User: The surface in question lies on a bacterial nucleotidyltransferase domain-containing protein. It is a mostly greasy patch of strand and loop, edged by acidic residues on one side and basic ones on the other. The binder covering it is an antibody Fv, with a heavy chain (VH) and a light chain (VL). Residues are counted sequentially along each chain, not by an antibody numbering scheme.
Target sequence: MPLPNLNHEGELPEGIHPATIDEVVAQFGSGTEQRVVVTERLKHIYQLAKETGHLQRLLIFGSYITAKPKPNDIDVVIIFDDDFDIAACTEDIERLLTHQQTENEFGASIFWIRPSLLFLETLEEFVEGWQVKRDGTRRGIIEVRK
Starting VH and VL: VH: QVQLQESGPGLVAPSQSLSITCTVSGFSLSSTHMNWVRQPPGKGLEWLGMIYDDGSTSYNSALKSRLSISKDNSKSQVFLKMNSLHTDDTARYYCARFKQPRRSYWGQGTTLTVSS VL: DIVLTQSPASLSASVGETVTITCRASGNILFLLAWYQQKQGKSPQLLVYYASNLGDGVPSRFSGSGSGTQYSLKINSLQPDDFGSYYCQHFYNLPLTFGGGTKLEIK

This is the structural model for those sequences.
């Protein structure tokens, strides 16, 4: 199903919207130099996550998937399978996954988990909860599909 | 209206067993994780264990040999059992749903005193 | 087991002040940390989940931050209702340990 149009607030309507990387790039990947840069970061993150062999789901949230002309970074949630071991990763993947707060180095906010780490809530609750912004208002998010 | 309420024996002798029931309303136990936490008088919080939506359990390893958590989804009840009580087990015992979607739900707790 | 070390253990402050409470984890817990407020004689209540997300109904003068092993709870412009105890808890692995707590008292 194609991505819906942004609403009057410049956001995706509430829901978890499946899209391929190409569909995401088509809708959000241009218009400013900053969007081109952030898009290359998204592609890089997706490629590294796939290279682990353990990627189950990837969610995109935050200003990149809004009408904001110059989003500062890419915001993602990565769900690996329970066999994933960060200590077994290449240095590039380990740096990516441990530098989630160092925005200047990667320009990204990366949250990652395995389902067995979900002690606070169920997996369904965790995924759906990313529609809630820090201030409590809600909007749509994207789930990357193959 | 989500509610959690613990009920237990209040006073128990050392070496005996504890059984506490958490009765919930306003949500289904089959779709959430539930936790047990205790707090000794004037002290901090200690996580005891949890029961997952599917009925599987995980326990604090320091207490695992003495703990059992179970539930009855149809009765909306979660059960904590603890064997071989010590006076150090004196505490307020809470059942809790740590998050859904953006708030926690805790019972008011029930006090257990272990004394001869 | 992951140990959460809260600092300070107790704190006296006046209404209108800004305070910061810290929680240091003995190992990386990613972002899997929550903050709770507990008032005397009451159950704990969620303030912050996943390090920085405010719980429902929590005033915006509360904020959480941190990642890895270092986390903070900041309370701007203290109100009378904010005095009580504060606990962090991690959700990275079992057991789901709490910090030792911080008691915030009126000066």
What holds the two together at the start?

Expert: Everything here about structure and binding is computed; none of it has been measured at the bench. In the model, VH R97 and K99, both in CDR-H3, form salt bridges with target E125 and E121. VH F98 and VL Y50, F91, L94 and L96 cover target F119 and L120. VL L30, F31 and L32 lie along target F111, W112 and I113, and VH R102 rests on target V132.

User: Take VH K99R with VL Y92F. Is it correct to say that this candidate outperforms the incumbent, the starting design?

Expert: Incorrect; it is predicted to underperform, so the incumbent stays. K99 pairs with target E121, but R99 pairs with E125 instead, which R97 already engages. F92, in CDR-L3, still touches L117. A likely reason is that E121 loses its charged partner, though the two changes aren't separated.

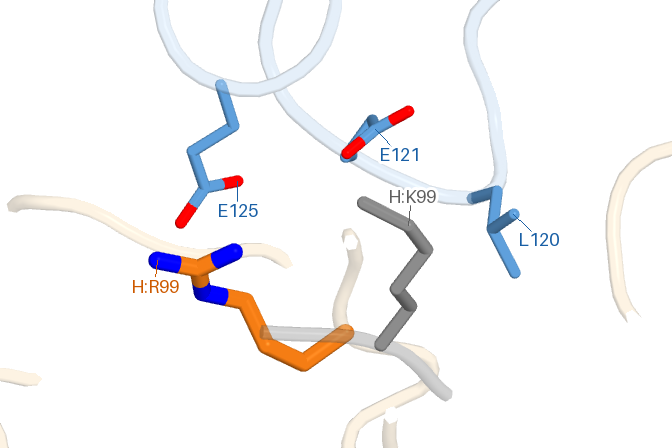
VH K99R near target L120, E121 and E125, with the old side chain in gray, the new one in orange and the target in blue. Each close-up shows one of several predicted models, with close polar atoms joined by dashes; a bond that most other predictions lack is treated as absent in the text.

User: Does combining VL F31Y with VL Y50A reduce the binder's affinity for the target?

Expert: Yes, predicted affinity falls sharply, and the incumbent stays. F31 (CDR-L1) packs on target F111 and F126, while Y50 (CDR-L2) covers L120, E121 and F126 and hydrogen-bonds to E121. The candidate has no reliable modelled pose, so there are no new contacts to read. Alanine's small size probably leaves a gap where Y50 was, but the share owed to F31Y is unknown.

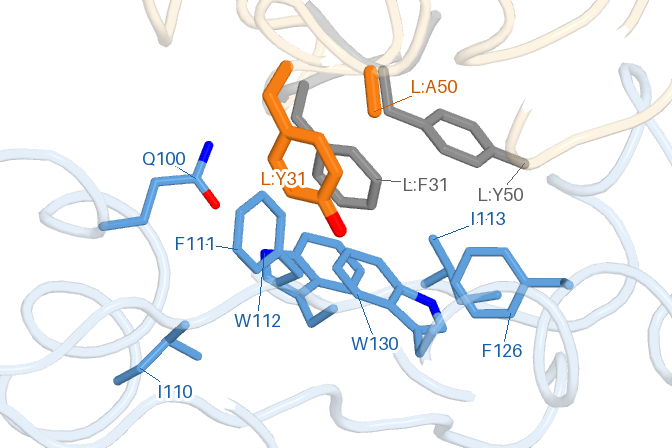
VL F31Y and Y50A laid onto the earlier design's pose, near target F111, W112 and F126.

User: Summarise the binding consequence of VH K99R when it comes with VL L96I.

Expert: Reduced binding is predicted, and the incumbent is kept. R99 now only lies against target E125, with no salt bridge, and E121 again loses its partner. I96, in CDR-L3, moves from target F119 to L120, and the whole pose shifts. The lost charge pairing may matter, but L96I could contribute too.

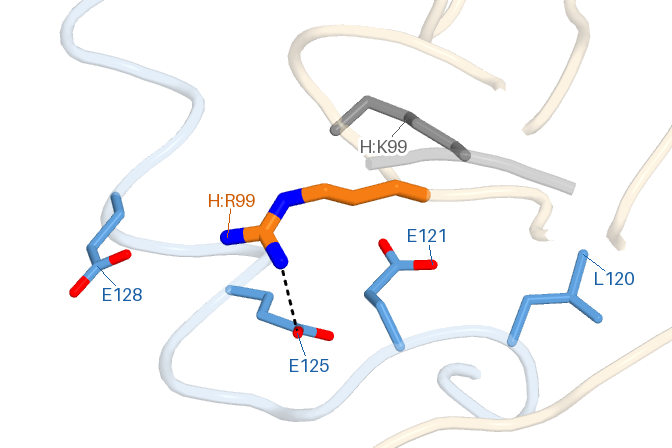
VH K99R near target L120, E121, E125 and E128.

User: Does changing VH R102K and VL Y92W reduce how well the binder holds onto the target?

Expert: Yes, the predicted hold is much weaker, and the incumbent remains. R102, at the far end of CDR-H3, packs on target V132; Y92 only grazes L117 and F119. The candidate gives no trustworthy pose, so the contacts can't say which change does the harm.

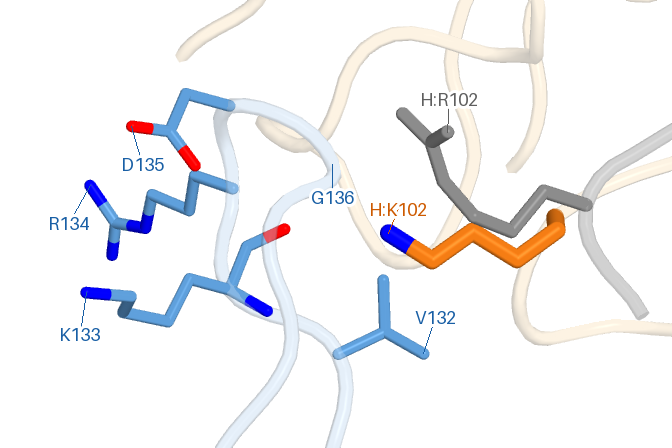
VH R102K laid onto the earlier design's pose, near target V132, K133 and R134.

User: Next, VH Q100H and P101T, neighbours in CDR-H3. Is it correct that this candidate outperforms the incumbent?

Expert: Correct; it is predicted to bind better, and both changes carry forward. Q100 packs on and hydrogen-bonds to target E125. H100 instead settles among L118, L120, E121 and F126, with its side chain hydrogen-bonding to the backbone of L120. P101 has no steady contact, whereas T101 packs on W130. The pose shifts as well. Histidine's mix of ring and polar groups plausibly suits this pocket, but the gain belongs to the pair.

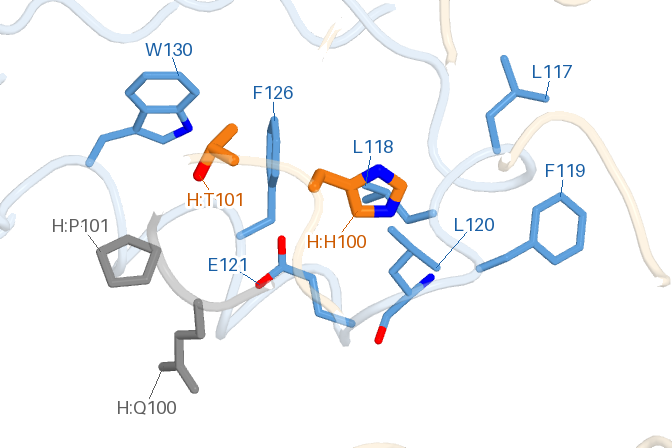
VH Q100H and P101T, with the old binder laid onto the new pose, near target L118, L120, E121, F126 and W130.

User: With H100 and T101 in place, does adding VL L54F and N93D reduce affinity?

Expert: Yes, affinity is predicted to decrease, and neither change is kept. F54 (CDR-L2) packs on target R134, which L54 merely brushes, and D93 (CDR-L3) grazes F119 just as N93 does. Elsewhere, H100 loses its hydrogen bond to the backbone of L120, and VL Y50 loses one to the backbone of W112. Those losses may outweigh the added packing.

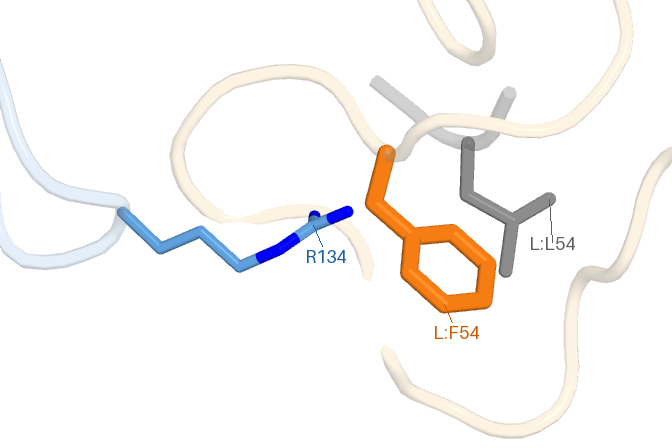
VL L54F beside target R134.

User: Summarise the binding consequence of VH K99F with VL L54Q.

Expert: Binding is predicted to be about unaltered, so the incumbent stays. F99 still packs on target E121 but can't form K99's salt bridge, and Q54 has no steady contact. Meanwhile H100 gains packing on I113 and a hydrogen bond to the backbone of L117. These gains may offset the lost charge pair.

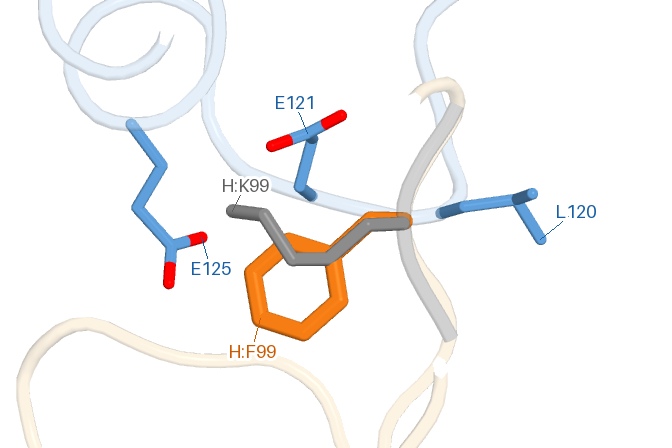
VH K99F near target L120, E121 and E125.

User: Does VL L94Y, on its own, reduce how well the binder holds on?

Expert: Yes, the hold is predicted to be weaker, and the incumbent stays. L94, in CDR-L3, packs on target F119; Y94 has no steady target contact. As this is a single change, the loss is its own. Tyrosine is bulkier and more polar than leucine, so it probably doesn't fit the same greasy spot.

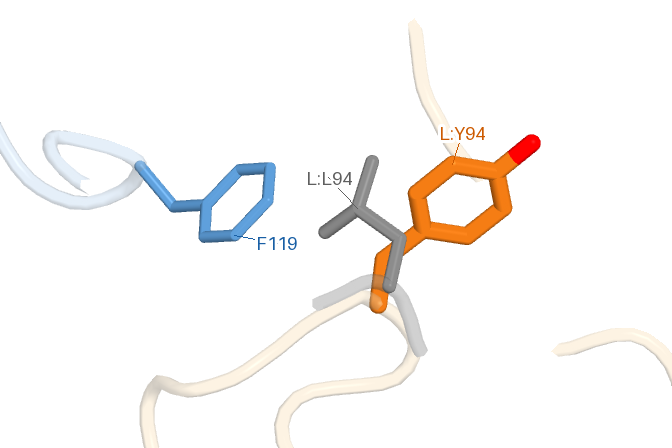
VL L94Y near target F119.

User: Is it correct that VL S52N with L96R outperforms the incumbent?

Expert: Incorrect; it is predicted to do far worse, and it is dropped. S52, in CDR-L2, hydrogen-bonds to the backbone of target Q101, and L96 packs on L120. No dependable pose emerges for the candidate. Putting a charged arginine against greasy residues is a likely cost, though S52N isn't tested apart from it.

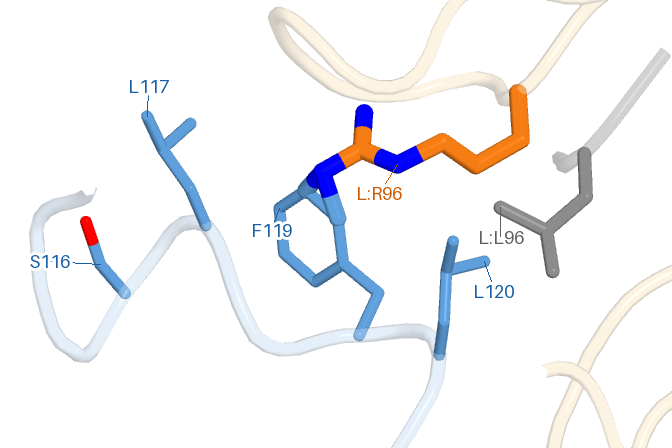
VL L96R near target L117, F119 and L120.

User: Does VL L32F reduce affinity for the target?

Expert: No, predicted affinity increases, and F32 joins the incumbent. L32, in CDR-L1, packs on target L117, while F32 packs on W112, where two aromatic side chains can plausibly meet well. VH H33 also gains a hydrogen bond to the backbone of L118, and VH M50 packs on F119. H100 gives up its bond to the backbone of L120, yet the balance is favourable.

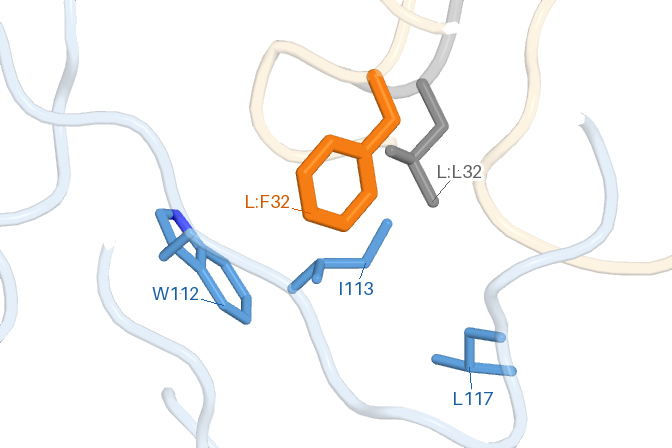
VL L32F near target W112, I113 and L117.

User: Summarise the binding consequence of VL S52Y.

Expert: Essentially unaltered binding is predicted, so S52 stays. In this pose S52 only brushes target H99, while Y52 packs on Q101 and T102. The extra contact brings no predicted benefit, perhaps because it sits on polar residues at the rim.

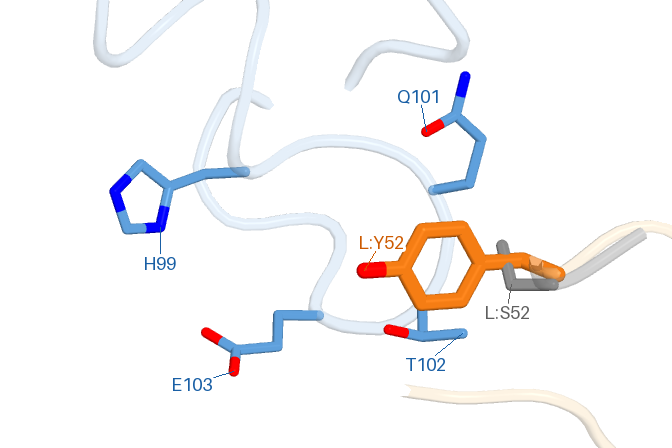
VL S52Y near target H99, Q101 and T102.

User: Does VL L94M reduce how well the binder holds onto the target?

Expert: No, the hold is predicted to be about the same, and L94 is retained. M94 still packs on target F119, as L94 does, though VH M50 loses its own contact there. Methionine is similarly greasy and flexible, which probably lets it stand in for leucine.

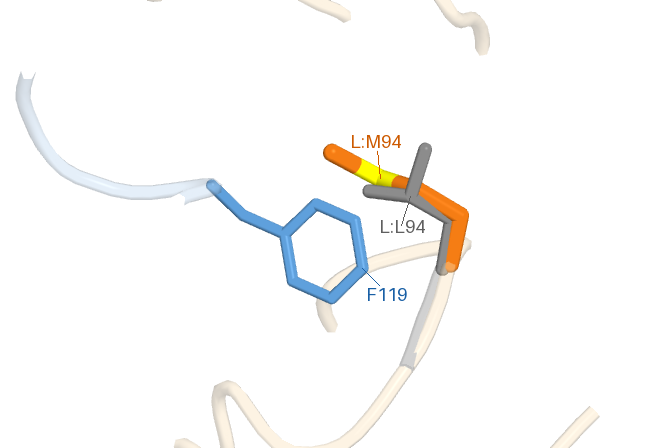
VL L94M near target F119.

User: Is it correct that VH R102D with VL Y92F outperforms the incumbent?

Expert: Incorrect; it is predicted to be far worse, and the incumbent holds. R102 packs on target V132 and hydrogen-bonds to its backbone; D102 has no steady contact. F92 touches L117 and F119 as lightly as Y92 does. H100 also loses its hydrogen bond to E121. The lost anchor at V132 is the likelier cause, though the pair was only tried together.

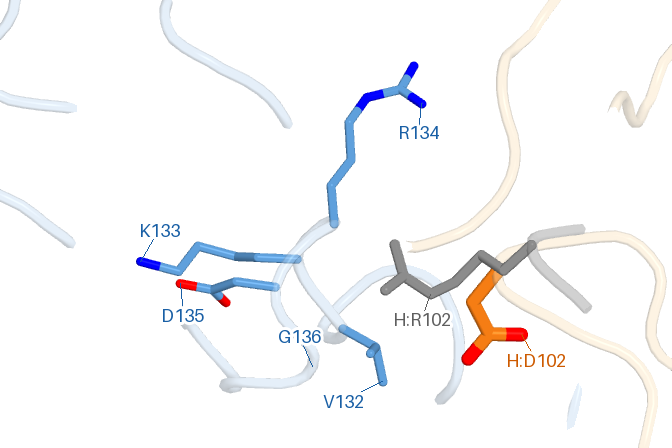
VH R102D near target V132, K133 and R134.

User: Does pairing VH H100F with R102L reduce affinity?

Expert: Yes, a large drop is predicted, and both changes are discarded. H100 touches target I113, L118, L120, E121 and F126 and bonds to E121 through both side chain and backbone. F100 keeps I113, F126 and the backbone bond only. L102 still packs on V132 but loses the hydrogen bond to its backbone. Greasy side chains can't replace those polar links, which probably hurts at one or both sites.

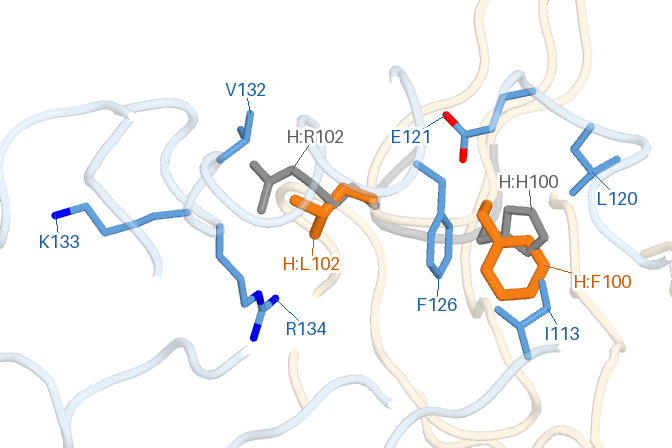
VH H100F and R102L near target I113, L120, E121, F126 and V132.

User: Summarise the binding consequence of VL F32Y with F91Q.

Expert: Reduced binding is predicted, so F32 and F91 remain. F32 packs on target W112; Y32 turns to I113 and L117. Q91, in CDR-L3, still packs on L120, as F91 does. VH H33 also loses its hydrogen bond to the backbone of L118. Losing the aromatic contact with W112 may be part of it, but the two changes can't be told apart.

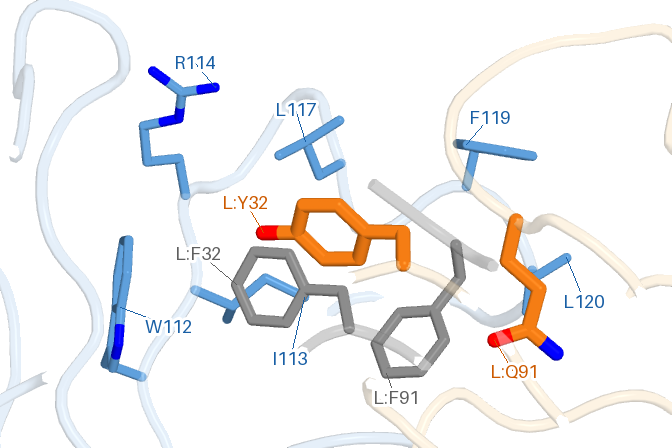
VL F32Y and F91Q near target W112, I113, L117 and L120.

User: Does VH Y52W with R102N reduce how well the binder holds on?

Expert: No, the hold is predicted to become firmer, and both changes are carried forward. Y52, in CDR-H2, only skims target F119, while W52 packs on it. N102 keeps both the packing on V132 and the hydrogen bond to its backbone that R102 makes. The larger aromatic ring on F119 is a plausible source of the gain, but the pair isn't separated.

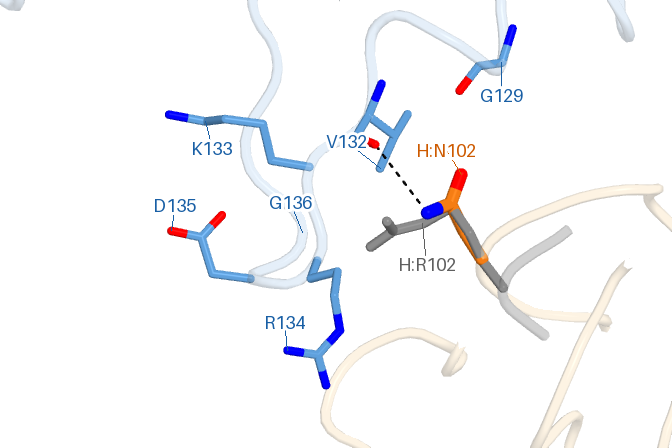
VH R102N near target V132, K133 and R134.

User: Is it correct that VH R97K with VL L54I outperforms the incumbent?

Expert: Incorrect; predicted performance is on par, and the incumbent stays. K97 keeps the salt bridge with target E125 that R97 makes, probably because both carry a positive charge. I54 only brushes R134, where L54 packs, and N102 loses its hydrogen bond to the backbone of V132.

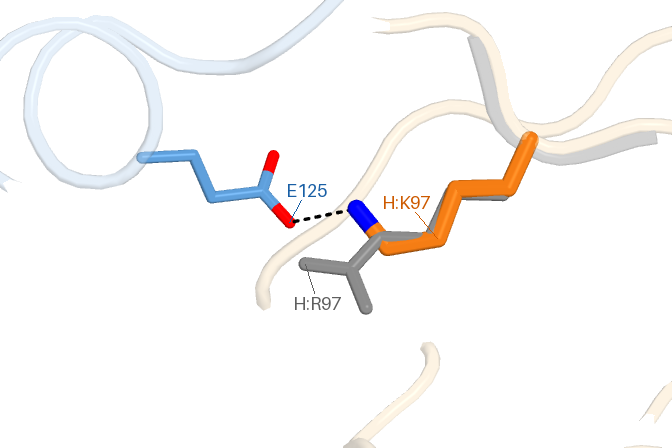
VH R97K near target E125.

User: So which design comes out on top, and how does it compare with the start?

Expert: It is the incumbent carrying VH Y52W, Q100H, P101T and R102N with VL L32F. It is predicted to bind far better than the starting design, with a confident modelled interface.
Final VH and VL: VH: QVQLQESGPGLVAPSQSLSITCTVSGFSLSSTHMNWVRQPPGKGLEWLGMIWDDGSTSYNSALKSRLSISKDNSKSQVFLKMNSLHTDDTARYYCARFKHTNRSYWGQGTTLTVSS VL: DIVLTQSPASLSASVGETVTITCRASGNILFFLAWYQQKQGKSPQLLVYYASNLGDGVPSRFSGSGSGTQYSLKINSLQPDDFGSYYCQHFYNLPLTFGGGTKLEIK

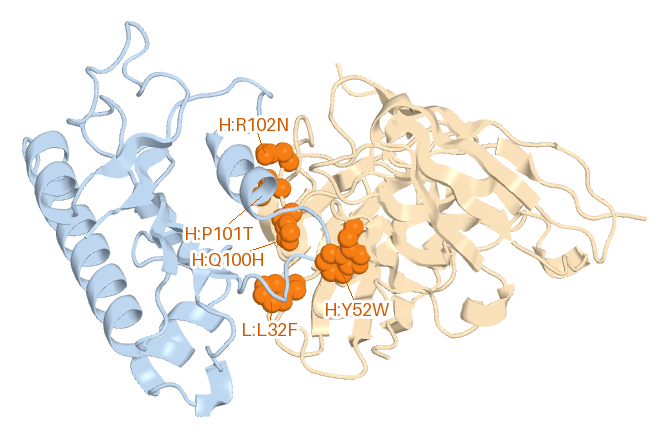
The whole complex, with the target in pale blue, the binder in pale orange and the side chains that differ from the start as orange spheres.

User: What does this target want from a binder?

Expert: The predictions favor a greasy, largely aromatic centre with charged and polar contacts around it. For target F119 and L120, they favor tryptophan at VH 52, though it was tried only alongside R102N, and leucine or methionine at VL 94, not tyrosine. VL 96 should stay greasy: leucine is the safest choice, and arginine appears in a candidate that fares far worse. Phenylalanine at VL 32 suits W112, and keeping F31 and Y50 looks prudent, since changing both together goes badly.

On the acidic side, VH 97 wants a positive charge for E125. Lysine at VH 99 serves E121; arginine appears only in weaker candidates, while phenylalanine holds level in one combination. Histidine at VH 100 is favored for touching greasy residues and E121 at once.

At VH 102, what seems to count is reaching V132 and bonding to its backbone. Arginine and asparagine do both, whereas lysine, aspartate and leucine all come in candidates that fare far worse, each with a second change. VL 52 and 54 look more forgiving, and extra bulk there brings no predicted gain. Above all, avoid giving up the central greasy contacts or the hydrogen bonds around them for new contact at the rim.